Substitution analysis of an antibody Fv against a YhzD-like protein from Salibacterium

Target, the YhzD-like protein: MNKYIYSYHIISTDEKSRFGVPASSQEEADAGIREAIADIEFTEPEDVQSITFDSVIKETDNYFECEGCT

Starting Fv, each chain numbered sequentially: VH: QVQLVQSGAEVKKPGSSVKVSCKASGGTSIVPGISWVRQAPGQGLEWMGRIGFIRRKPNYAQKFQGRVTITADESTSTAYMELSSLRSEDTAVYYCASVPRPDDPLIKGDPIWGQGTMVTVSS VL: DIQMTQSPSSLSASVGDRVTITCRASQGIIANLAWYQQKPGKAPKLLIYDASSLQTGVPSRFSGSGSGTDFTFTISSLQPEDIATYYCQQDSSYPWTFGGGTKVEIK

This is the structural model for those sequences.
Amino acid sequence: MNKYIYSYHIISTDEKSRFGVPASSQEEADAGIREAIADIEFTEPEDVQSITFDSVIKETDNYFECEGCT
Amino acid sequence: QVQLVQSGAEVKKPGSSVKVSCKASGGTSIVPGISWVRQAPGQGLEWMGRIGFIRRKPNYAQKFQGRVTITADESTSTAYMELSSLRSEDTAVYYCASVPRPDDPLIKGDPIWGQGTMVTVSS
Amino acid sequence: DIQMTQSPSSLSASVGDRVTITCRASQGIIANLAWYQQKPGKAPKLLIYDASSLQTGVPSRFSGSGSGTDFTFTISSLQPEDIATYYCQQDSSYPWTFGGGTKVEIK
């Protein structure tokens, strides 16, 4: 599975970070990312804001490709 | 490295309550919250609930809803789990666990676990 | 709640054997599955996250695969220090749930 990377902002702590989730498509990743971030941050989904797709990391042997990376 | 240190073992009678503490200390990593997991002797792991240190709204597994209260004190980096109306089947080791923020945000942080607290419920 | 059905409940194998453990989720969890190792008297240790990603510092003989509802954990060559109980855990939705565990012993 590919890993879909998102940037986000936690309102209660004013922290910004990135997190990646495995998914079969970006549509599937978009649907799940807010809850996934809330889980790792020990917070509620509404505390997670400014969720922005960043890039995708494709699974490849011995090499990593990053589509959409800057 | 951050460590989770739990309160000591307890022996309780049926119908009473127990309150277990879990203090995060040491290291430089931020501990965002605490989850509670128990394990009865010779049995598997059972997630009970969690709480964040900043957003202190707990989440509970439905099995424990109404009997468990999870609280946290950010100023002391300590979480508490209280289980009421104890029964003999509540005899277990109670663990706290957390995932400190990793240096690389693209990987899952390495979970840390407390040493466990044995709670024995007997008449 | 998402139920996790893990099998077998126990197994015995020789040093050097390939060991395979399976876990089935009651509904799709994509790849939101972790594998833990627990030795007697110790807290669980994370080995695999996101179904197939090896945690830092975990030996490469451990691996995981699967997506959706069916997942597999493999020890390619069993070592004496791998005697433990292994658990799968889903982290797709609350409440987080564990499989029943697989006790691995050396013959």
């Amino acid at each position: 599975m590919n890993k879909y990377i998102y940037s986000y902002h936690i309102i209660s702590t004013d922290e910004k970070s990135r997190f990646g989730v495995p998914a079969s498509s970006q549509e599937e990743a978009d649907a799940g990312i807010r809850e996934a971030i809330a889980d790792i941050e020990f917070t509620e989904p509404e505390d997670v804001q400014s969720i922005t797709f960043d890039s995708v990391i494709k699974e490849t042997d011995n090499y990593f490709e990053c589509e959409g990376c800057t | 490295q951050v460590q989770l240190v739990q309160s000591g073992a307890e022996v309780k009678k049926p119908g009473s309550s127990v309150k277990v503490s879990c203090k995060a200390s040491g290291g430089t990593s931020i501990v965002p919250g605490i989850s509670w997991v128990r394990q009865a002797p010779g049995q598997g792991l059972e997630w009970m609930g969690r709480i964040g240190f900043i957003r202190r709204k707990p989440n509970y597994a439905q099995k424990f809803q109404g009997r468990v209260t999870i609280t946290a004190d950010e100023s002391t980096s300590t979480a508490y789990m209280e289980l009421s109306s104890l029964r003999s089947e509540d005899t277990a080791v109670y663990y706290c666990a957390s995932v400190p923020r990793p240096d690389d945000p693209l990987i899952k942080g390495d979970p840390i676990w407390g040493q466990g607290t044995m709670v024995t419920v007997s008449s | 709640d998402i139920q996790m059905t893990q099998s077998p409940s126990s197994l015995s194998a020789s040093v050097g054997d390939r060991v395979t453990i399976t876990c089935r989720a009651s509904q799709g969890i994509i790849a939101n599955l972790a594998w833990y190792q627990q030795k007697p008297g110790k807290a669980p240790k994370l080995l695999i996250y996101d179904a197939s990603s090896l945690q830092t510092g975990v030996p490469s003989r451990f691996s995981g695969s699967g997506s959706g509802t069916d997942f597999t954990f493999t020890i390619s060559s069993l070592q004496p220090e791998d005697i433990a109980t292994y658990y799968c855990q889903q982290d797709s939705s609350y409440p987080w749930t564990f499989g029943g565990g697989t006790k691995v012993e050396i013959k």

All structures and binding effects described here come from computation, not measurement.

(1) Light-chain N32Y is predicted to be strongly beneficial. In CDR-L1, Asn32 only grazes target Pro22, whereas tyrosine lies against both Val21 and Pro22. The aromatic ring probably covers this nonpolar patch better than a short amide can. Heavy-chain Arg55 also gains a salt bridge to target Glu44. This variant becomes the parent sequence.

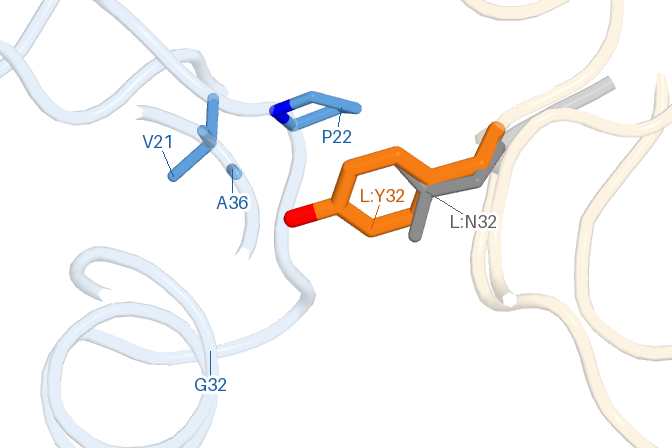
Light-chain N32Y with target Val21, Pro22, Gly32 and Ala36; in close-ups the old side chain is gray, the new one orange and target residues blue. Dashes in these pictures mark polar contacts in a single prediction; a bond that most other predictions lack is treated as absent in the text.

(2) Heavy-chain S29F + light-chain S92Y comes out far behind the parent sequence in the prediction. Neither serine, in CDR-H1 and CDR-L3 respectively, has a stable target contact, and the variant cannot be placed reliably on the target. The contacts do not explain the loss, and the pair is discarded.

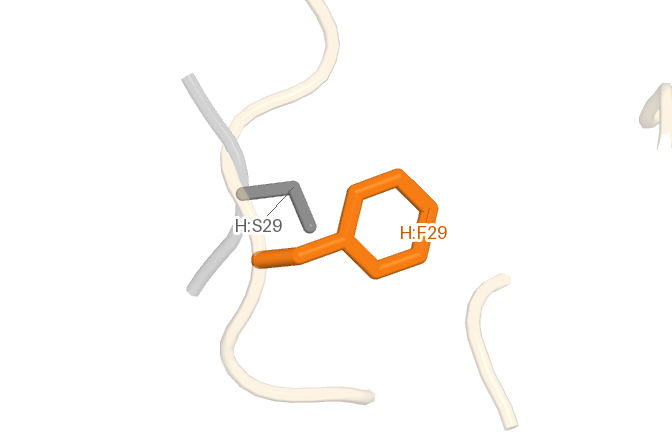
Heavy-chain S29F, with no target residue near enough to be drawn.

(3) Heavy-chain G52L is computed to be highly unfavorable and is dropped. Gly52 in CDR-H2 sits at the edge of target Phe42, and with leucine no dependable binding mode emerges. A branched nonpolar side chain may fit poorly here, or the loop may rely on glycine's backbone flexibility.

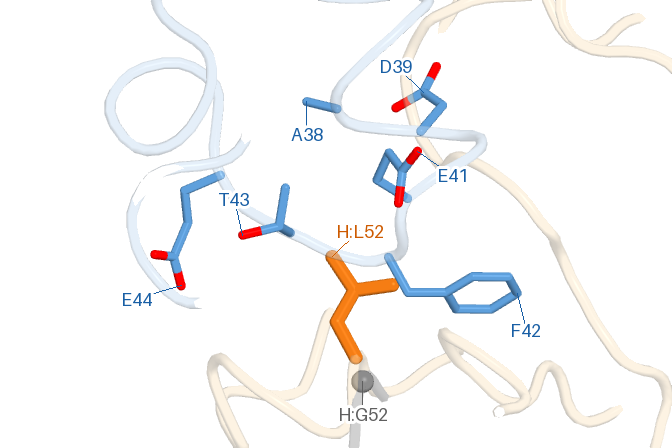
Heavy-chain G52L, overlaid on the parent pose, with target Asp39, Glu41, Phe42 and Thr43.

(4) Heavy-chain P32L + I107Y comes out ahead in the prediction. In CDR-H1, Pro32 contacts target Phe42, and leucine extends that contact to Glu41. Position 107 in CDR-H3 has no stable contact as either residue. Heavy-chain Arg55 and Arg101 gain packing against target Glu44 and Glu41 respectively, and heavy-chain Pro105 forms a backbone-to-backbone hydrogen bond with target Gly20. Leucine's reach is a plausible contributor, but the two effects are not separated. Both substitutions enter the parent sequence.

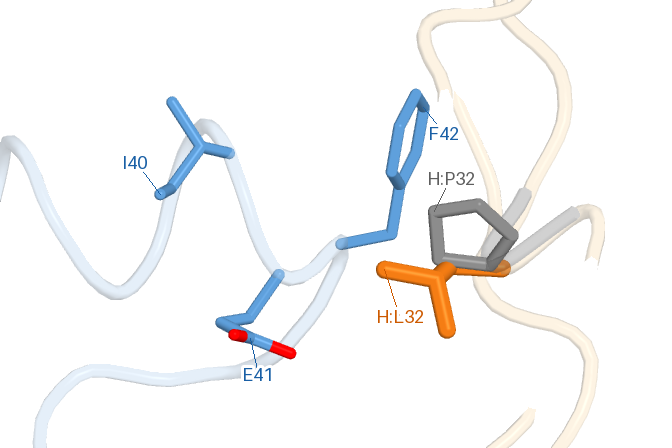
Heavy-chain P32L with target Ile40, Glu41 and Phe42.

(5) Heavy-chain S98I is predicted to be strongly deleterious. Ser98, at the base of CDR-H3, lightly touches target Phe42. The variant adopts a different pose in which isoleucine meets target Phe64 instead, suggesting that the original arrangement lacks room for it. Serine is retained.

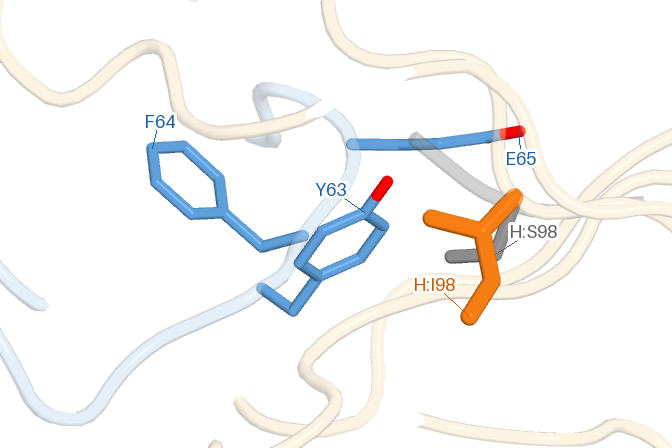
Heavy-chain S98I with target Tyr63, Phe64 and Glu65, the parent being overlaid on the variant's pose.

(6) Heavy-chain S98L also falls far behind in the prediction and is rejected. The light contact between serine and target Phe42 gives way to an uncertain placement of the whole Fv. Moving the branch point further along the side chain does not help, which points to bulk as the problem.

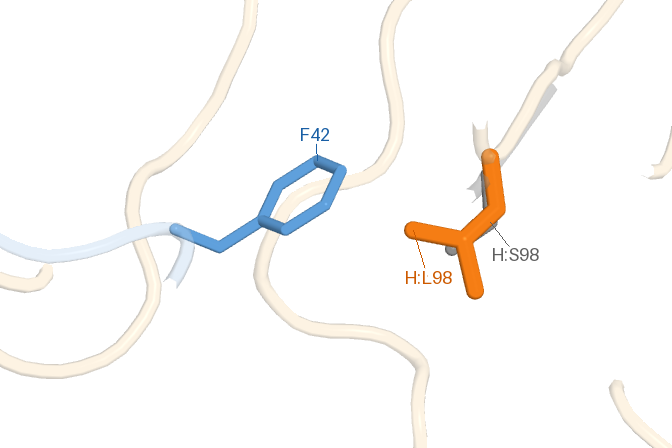
Heavy-chain S98L, overlaid on the parent pose, with target Phe42.

(7) Heavy-chain G33L + K57S is computed to be highly unfavorable. In the parent sequence, Gly33 in CDR-H1 borders target Phe42 and Lys57 in CDR-H2 rests against target Glu44. The variant yields no reliable complex. Crowding near the target's aromatic ring and removal of a positive charge beside its glutamate are both possible causes, and neither substitution is kept.

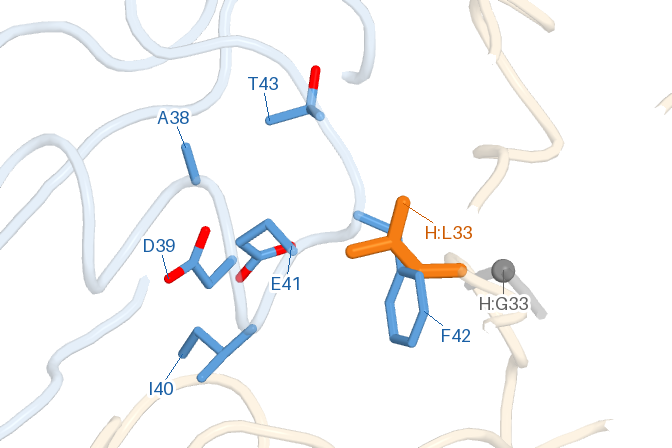
Heavy-chain G33L, overlaid on the parent pose, with target Asp39, Ile40, Glu41 and Phe42.

(8) For heavy-chain R50V + R101K, the predicted effect is strongly deleterious. Arg50 in CDR-H2 hydrogen-bonds to the target backbone at Ala38, Asp39 and Thr43 and lies against Phe42; valine keeps only the Phe42 contact. In CDR-H3, Lys101 preserves the arginine's salt bridge to target Glu41 and adds one to Glu15. The pose shifts, and heavy-chain Ile54 and Arg55 lose contacts with target Thr13, Glu44 and Asp47. Loss of the backbone hydrogen bonds is the likelier cause, though it is not isolated. The parent sequence stands.

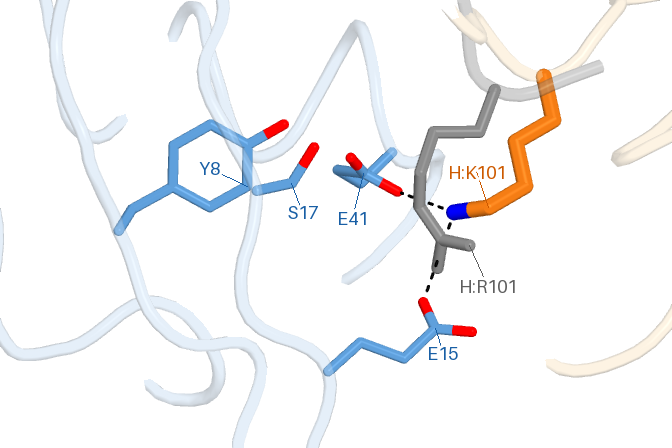
Heavy-chain R101K with target Tyr8, Glu15, Ser17 and Glu41.

(9) Heavy-chain S35G + G52R + light-chain Y94W comes out behind in the prediction. Position 35 remains marginal to target Phe42. Arg52, unlike glycine, forms a salt bridge and a backbone hydrogen bond with target Glu41 and contacts Phe42 and Thr43. In CDR-L3, however, tryptophan loses the hydrogen bond and packing that Tyr94 makes with target Asp39. Heavy-chain Arg50 gains a salt bridge to Asp39 but loses its bond to target Thr43, and heavy-chain Leu32 leaves Phe42. The new contacts apparently fail to repay those lost, and the variant is set aside.

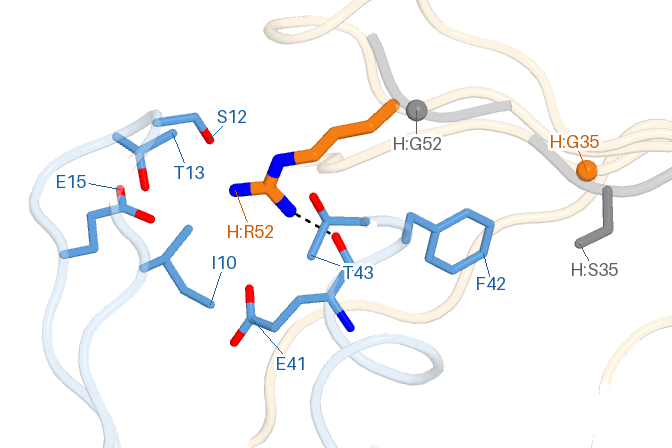
Heavy-chain G52R and S35G with target residues including Glu41, Phe42 and Thr43.

(10) Heavy-chain S98W is computed to be highly unfavorable. Where serine just reaches target Phe42, tryptophan leaves the complex without a well-defined pose. Together with the isoleucine and leucine results, this suggests that the position needs a small side chain. Serine stays.

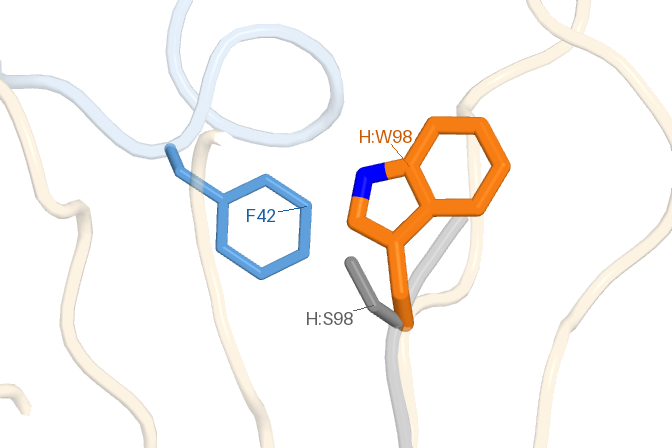
Heavy-chain S98W, overlaid on the parent pose, with target Phe42.

(11) Heavy-chain G33Y + L106D lands far behind in the prediction and is discarded. Gly33 adjoins target Phe42, while Leu106 in CDR-H3 covers the target strand residues Lys3, Ile5 and Ile57. No reliable pose is found for the variant. Tyrosine may crowd the first site, and aspartate is a poor chemical match for two isoleucines, but either could account for the result.

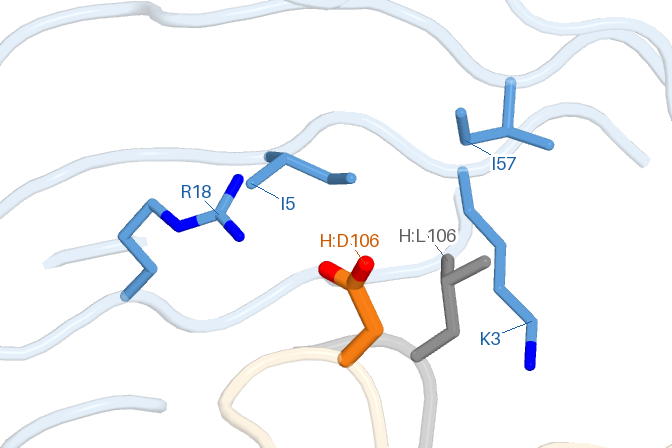
Heavy-chain L106D, overlaid on the parent pose, with target Lys3, Ile5, Arg18 and Ile57.

(12) Heavy-chain R55V + N59E + light-chain W96Y is predicted to be beneficial. In CDR-H2, Arg55 contacts target Ser12 and forms salt bridges with Glu44 and Asp47, all of which valine only brushes. Glu59 replaces a non-contacting asparagine and brings a like charge near target Glu44. In CDR-L3, Tyr96 keeps the tryptophan's packing against target Asp39 and adds a hydrogen bond to it. Heavy-chain Arg50 and Lys57 gain salt bridges to Asp39 and Glu44 respectively. These new polar contacts may outweigh the apparent costs, although no single substitution can be credited. All three join the parent sequence.

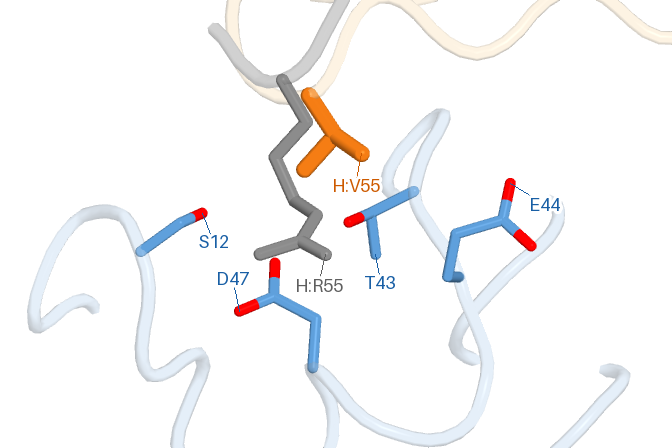
Heavy-chain R55V with target Ser12, Thr43, Glu44 and Asp47.

(13) Heavy-chain I34V + R101K is predicted to be neutral. Position 34 in CDR-H1 stays at the fringe of target Phe42. Lys101 maintains the arginine's packing and salt bridge with target Glu41, contacts Ile40 and hydrogen-bonds to Ser17, while heavy-chain Pro102 loses contact with target Phe19. Either basic residue thus appears to serve at position 101, which further implicates R50V in variant 8. The parent sequence is unchanged.

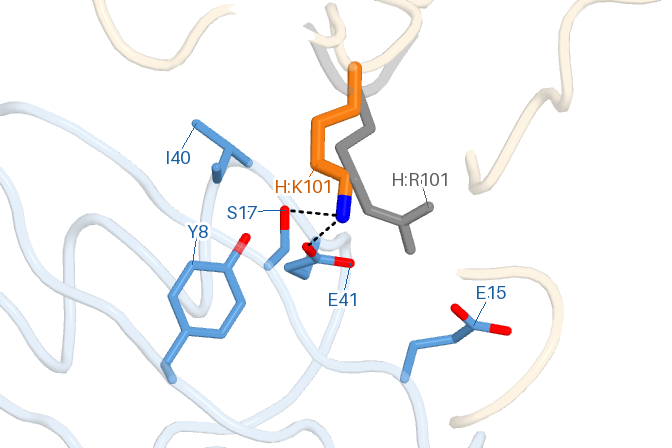
Heavy-chain R101K with target Glu15, Ser17, Ile40 and Glu41.

(14) Heavy-chain G52V + L106Y is computed to be highly unfavorable and is not adopted. In the parent sequence, Gly52 skirts target Phe42, and Leu106 contacts target Lys3, Ile5 and Ile57, with a backbone hydrogen bond to Lys3. The variant has no dependable pose. Valine may share leucine's difficulty at position 52, so the effect of Tyr106 remains unresolved.

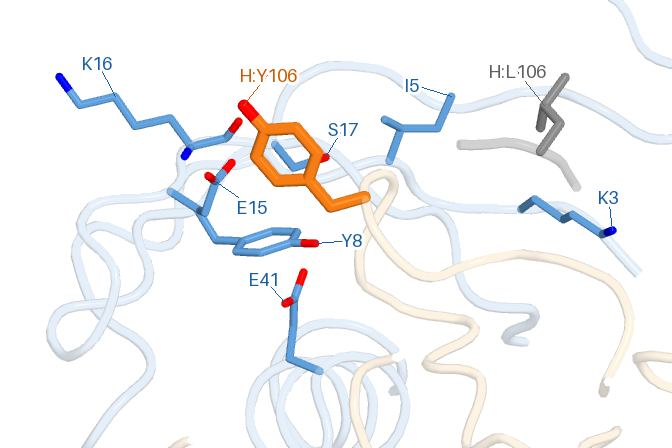
Heavy-chain L106Y, overlaid on the parent pose, with target residues including Lys3, Ile5 and Tyr8.

(15) Light-chain D50T comes out far behind in the prediction. In CDR-L2, both aspartate and threonine contact target Lys3 and Pro22, but the salt bridge to Lys3 becomes a hydrogen bond. Heavy-chain Arg101, Pro102 and Pro105 also lose packing against target Glu41, Phe19 and Ile5 respectively. The charge pair probably helps seat the wider interface, and Asp50 is retained.

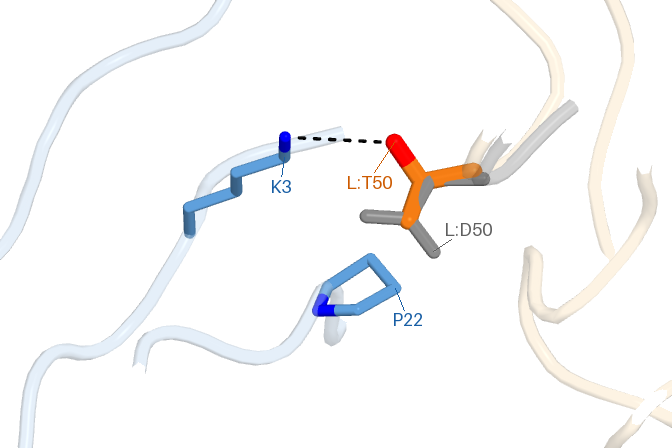
Light-chain D50T with target Lys3 and Pro22.

(16) Light-chain A31V + Y94F is predicted to be deleterious. In CDR-L1, valine keeps the alanine's contact with target Pro22 and adds Met1. Position 94, by now only marginal to target Asp39, remains so as phenylalanine. Light-chain Asp50 loses packing against target Lys3, light-chain Ser53 loses its hydrogen bond to that lysine, and heavy-chain Arg50 loses its bond to target Thr43. These indirect losses may explain the result, and the pair is dropped.

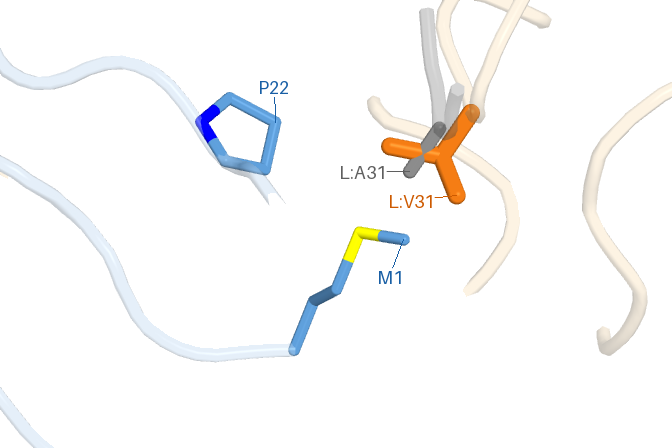
Light-chain A31V with target Met1 and Pro22.

(17) The computed effect of heavy-chain V99I + Y107D is highly unfavorable. In CDR-H3, Val99 and Tyr107 lightly touch target Phe42 and Phe19 respectively, and neither replacement holds a stable contact. Heavy-chain Pro102 also leaves Phe19, and heavy-chain Leu106 loses its backbone hydrogen bond to target Lys3. The substitutions may disturb the shape of the loop, and neither is kept.

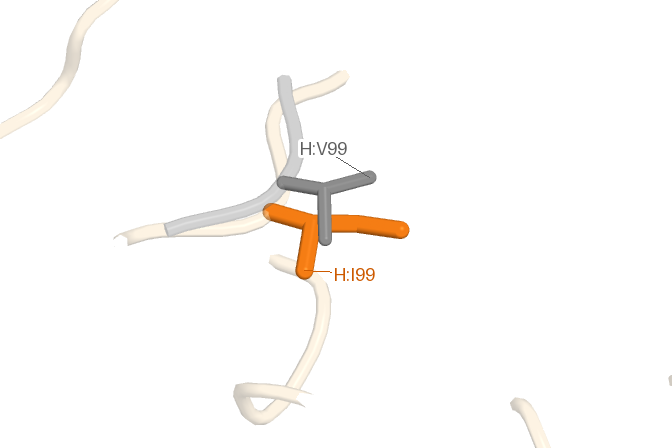
Heavy-chain V99I, with no target residue near enough to be drawn.

(18) Heavy-chain V55K + S98L is predicted to be strongly deleterious and is rejected. Val55 lies loosely beside target Ser12, Thr43, Glu44 and Asp47, and Ser98 beside target Phe42. The variant cannot be positioned with confidence. Lysine would seem to suit the acidic neighbors, but S98L alone has a similar effect in variant 6, so little can be concluded about Lys55.

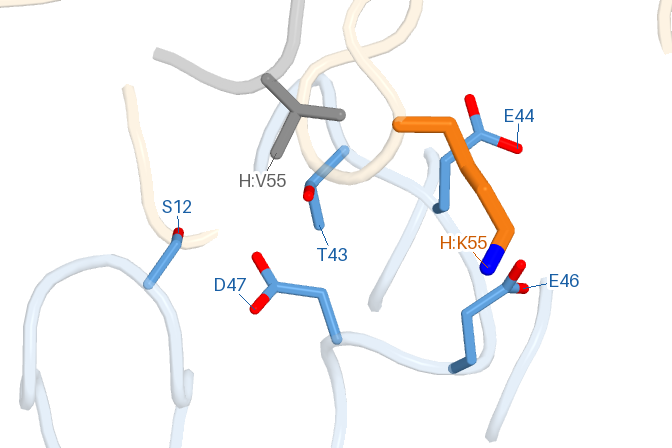
Heavy-chain V55K, overlaid on the parent pose, with target Ser12, Thr43, Glu44 and Asp47.

The best design is variant 12, which carries heavy-chain P32L + R55V + N59E + I107Y and light-chain N32Y + W96Y. It comes out far ahead of the starting Fv in the prediction, with a confidently modelled interface.

Final sequence: VH: QVQLVQSGAEVKKPGSSVKVSCKASGGTSIVLGISWVRQAPGQGLEWMGRIGFIVRKPEYAQKFQGRVTITADESTSTAYMELSSLRSEDTAVYYCASVPRPDDPLYKGDPIWGQGTMVTVSS VL: DIQMTQSPSSLSASVGDRVTITCRASQGIIAYLAWYQQKPGKAPKLLIYDASSLQTGVPSRFSGSGSGTDFTFTISSLQPEDIATYYCQQDSSYPYTFGGGTKVEIK

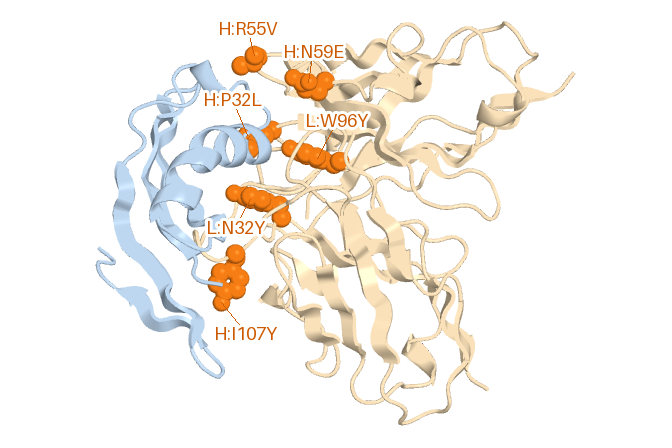
The final complex, with the target in pale blue, the Fv in pale orange and side chains that differ from the start as orange spheres.

The predictions favor a binder that surrounds target Phe42 and meets the neighboring acidic residues with positive charges and hydrogen-bond donors. On the heavy chain, this means arginine at 50 for target Asp39 and the nearby backbone, arginine or lysine at 101 for Glu41, lysine at 57 for Glu44, and a nonpolar residue such as leucine at 32 against Phe42. Tyrosine at light-chain 96 offers Asp39 a further donor. The salt bridges of heavy-chain Arg55 appear dispensable, at least alongside the other substitutions of variant 12.

On the target's strands, the predictions favor nonpolar packing and an acidic partner for Lys3. Heavy-chain Pro102, Pro105 and Leu106 cover target Phe19, Ile5 and Ile57, with backbone hydrogen bonds to Gly20 and Lys3, and light-chain Asp50 supplies the charge. Tyrosine at light-chain 32 gives the clearest single predicted gain, although its packing against target Val21 and Pro22 is not among the main contacts of the final model.

The predictions disfavor bulky residues at heavy-chain 98, leucine at heavy-chain 52 and loss of the charge at light-chain 50. Combined substitutions also argue, less directly, against replacing heavy-chain Gly33, Arg50 or Leu106. Small residues that only just reach target Phe42 are best left small, since a light contact there does not imply room to fill.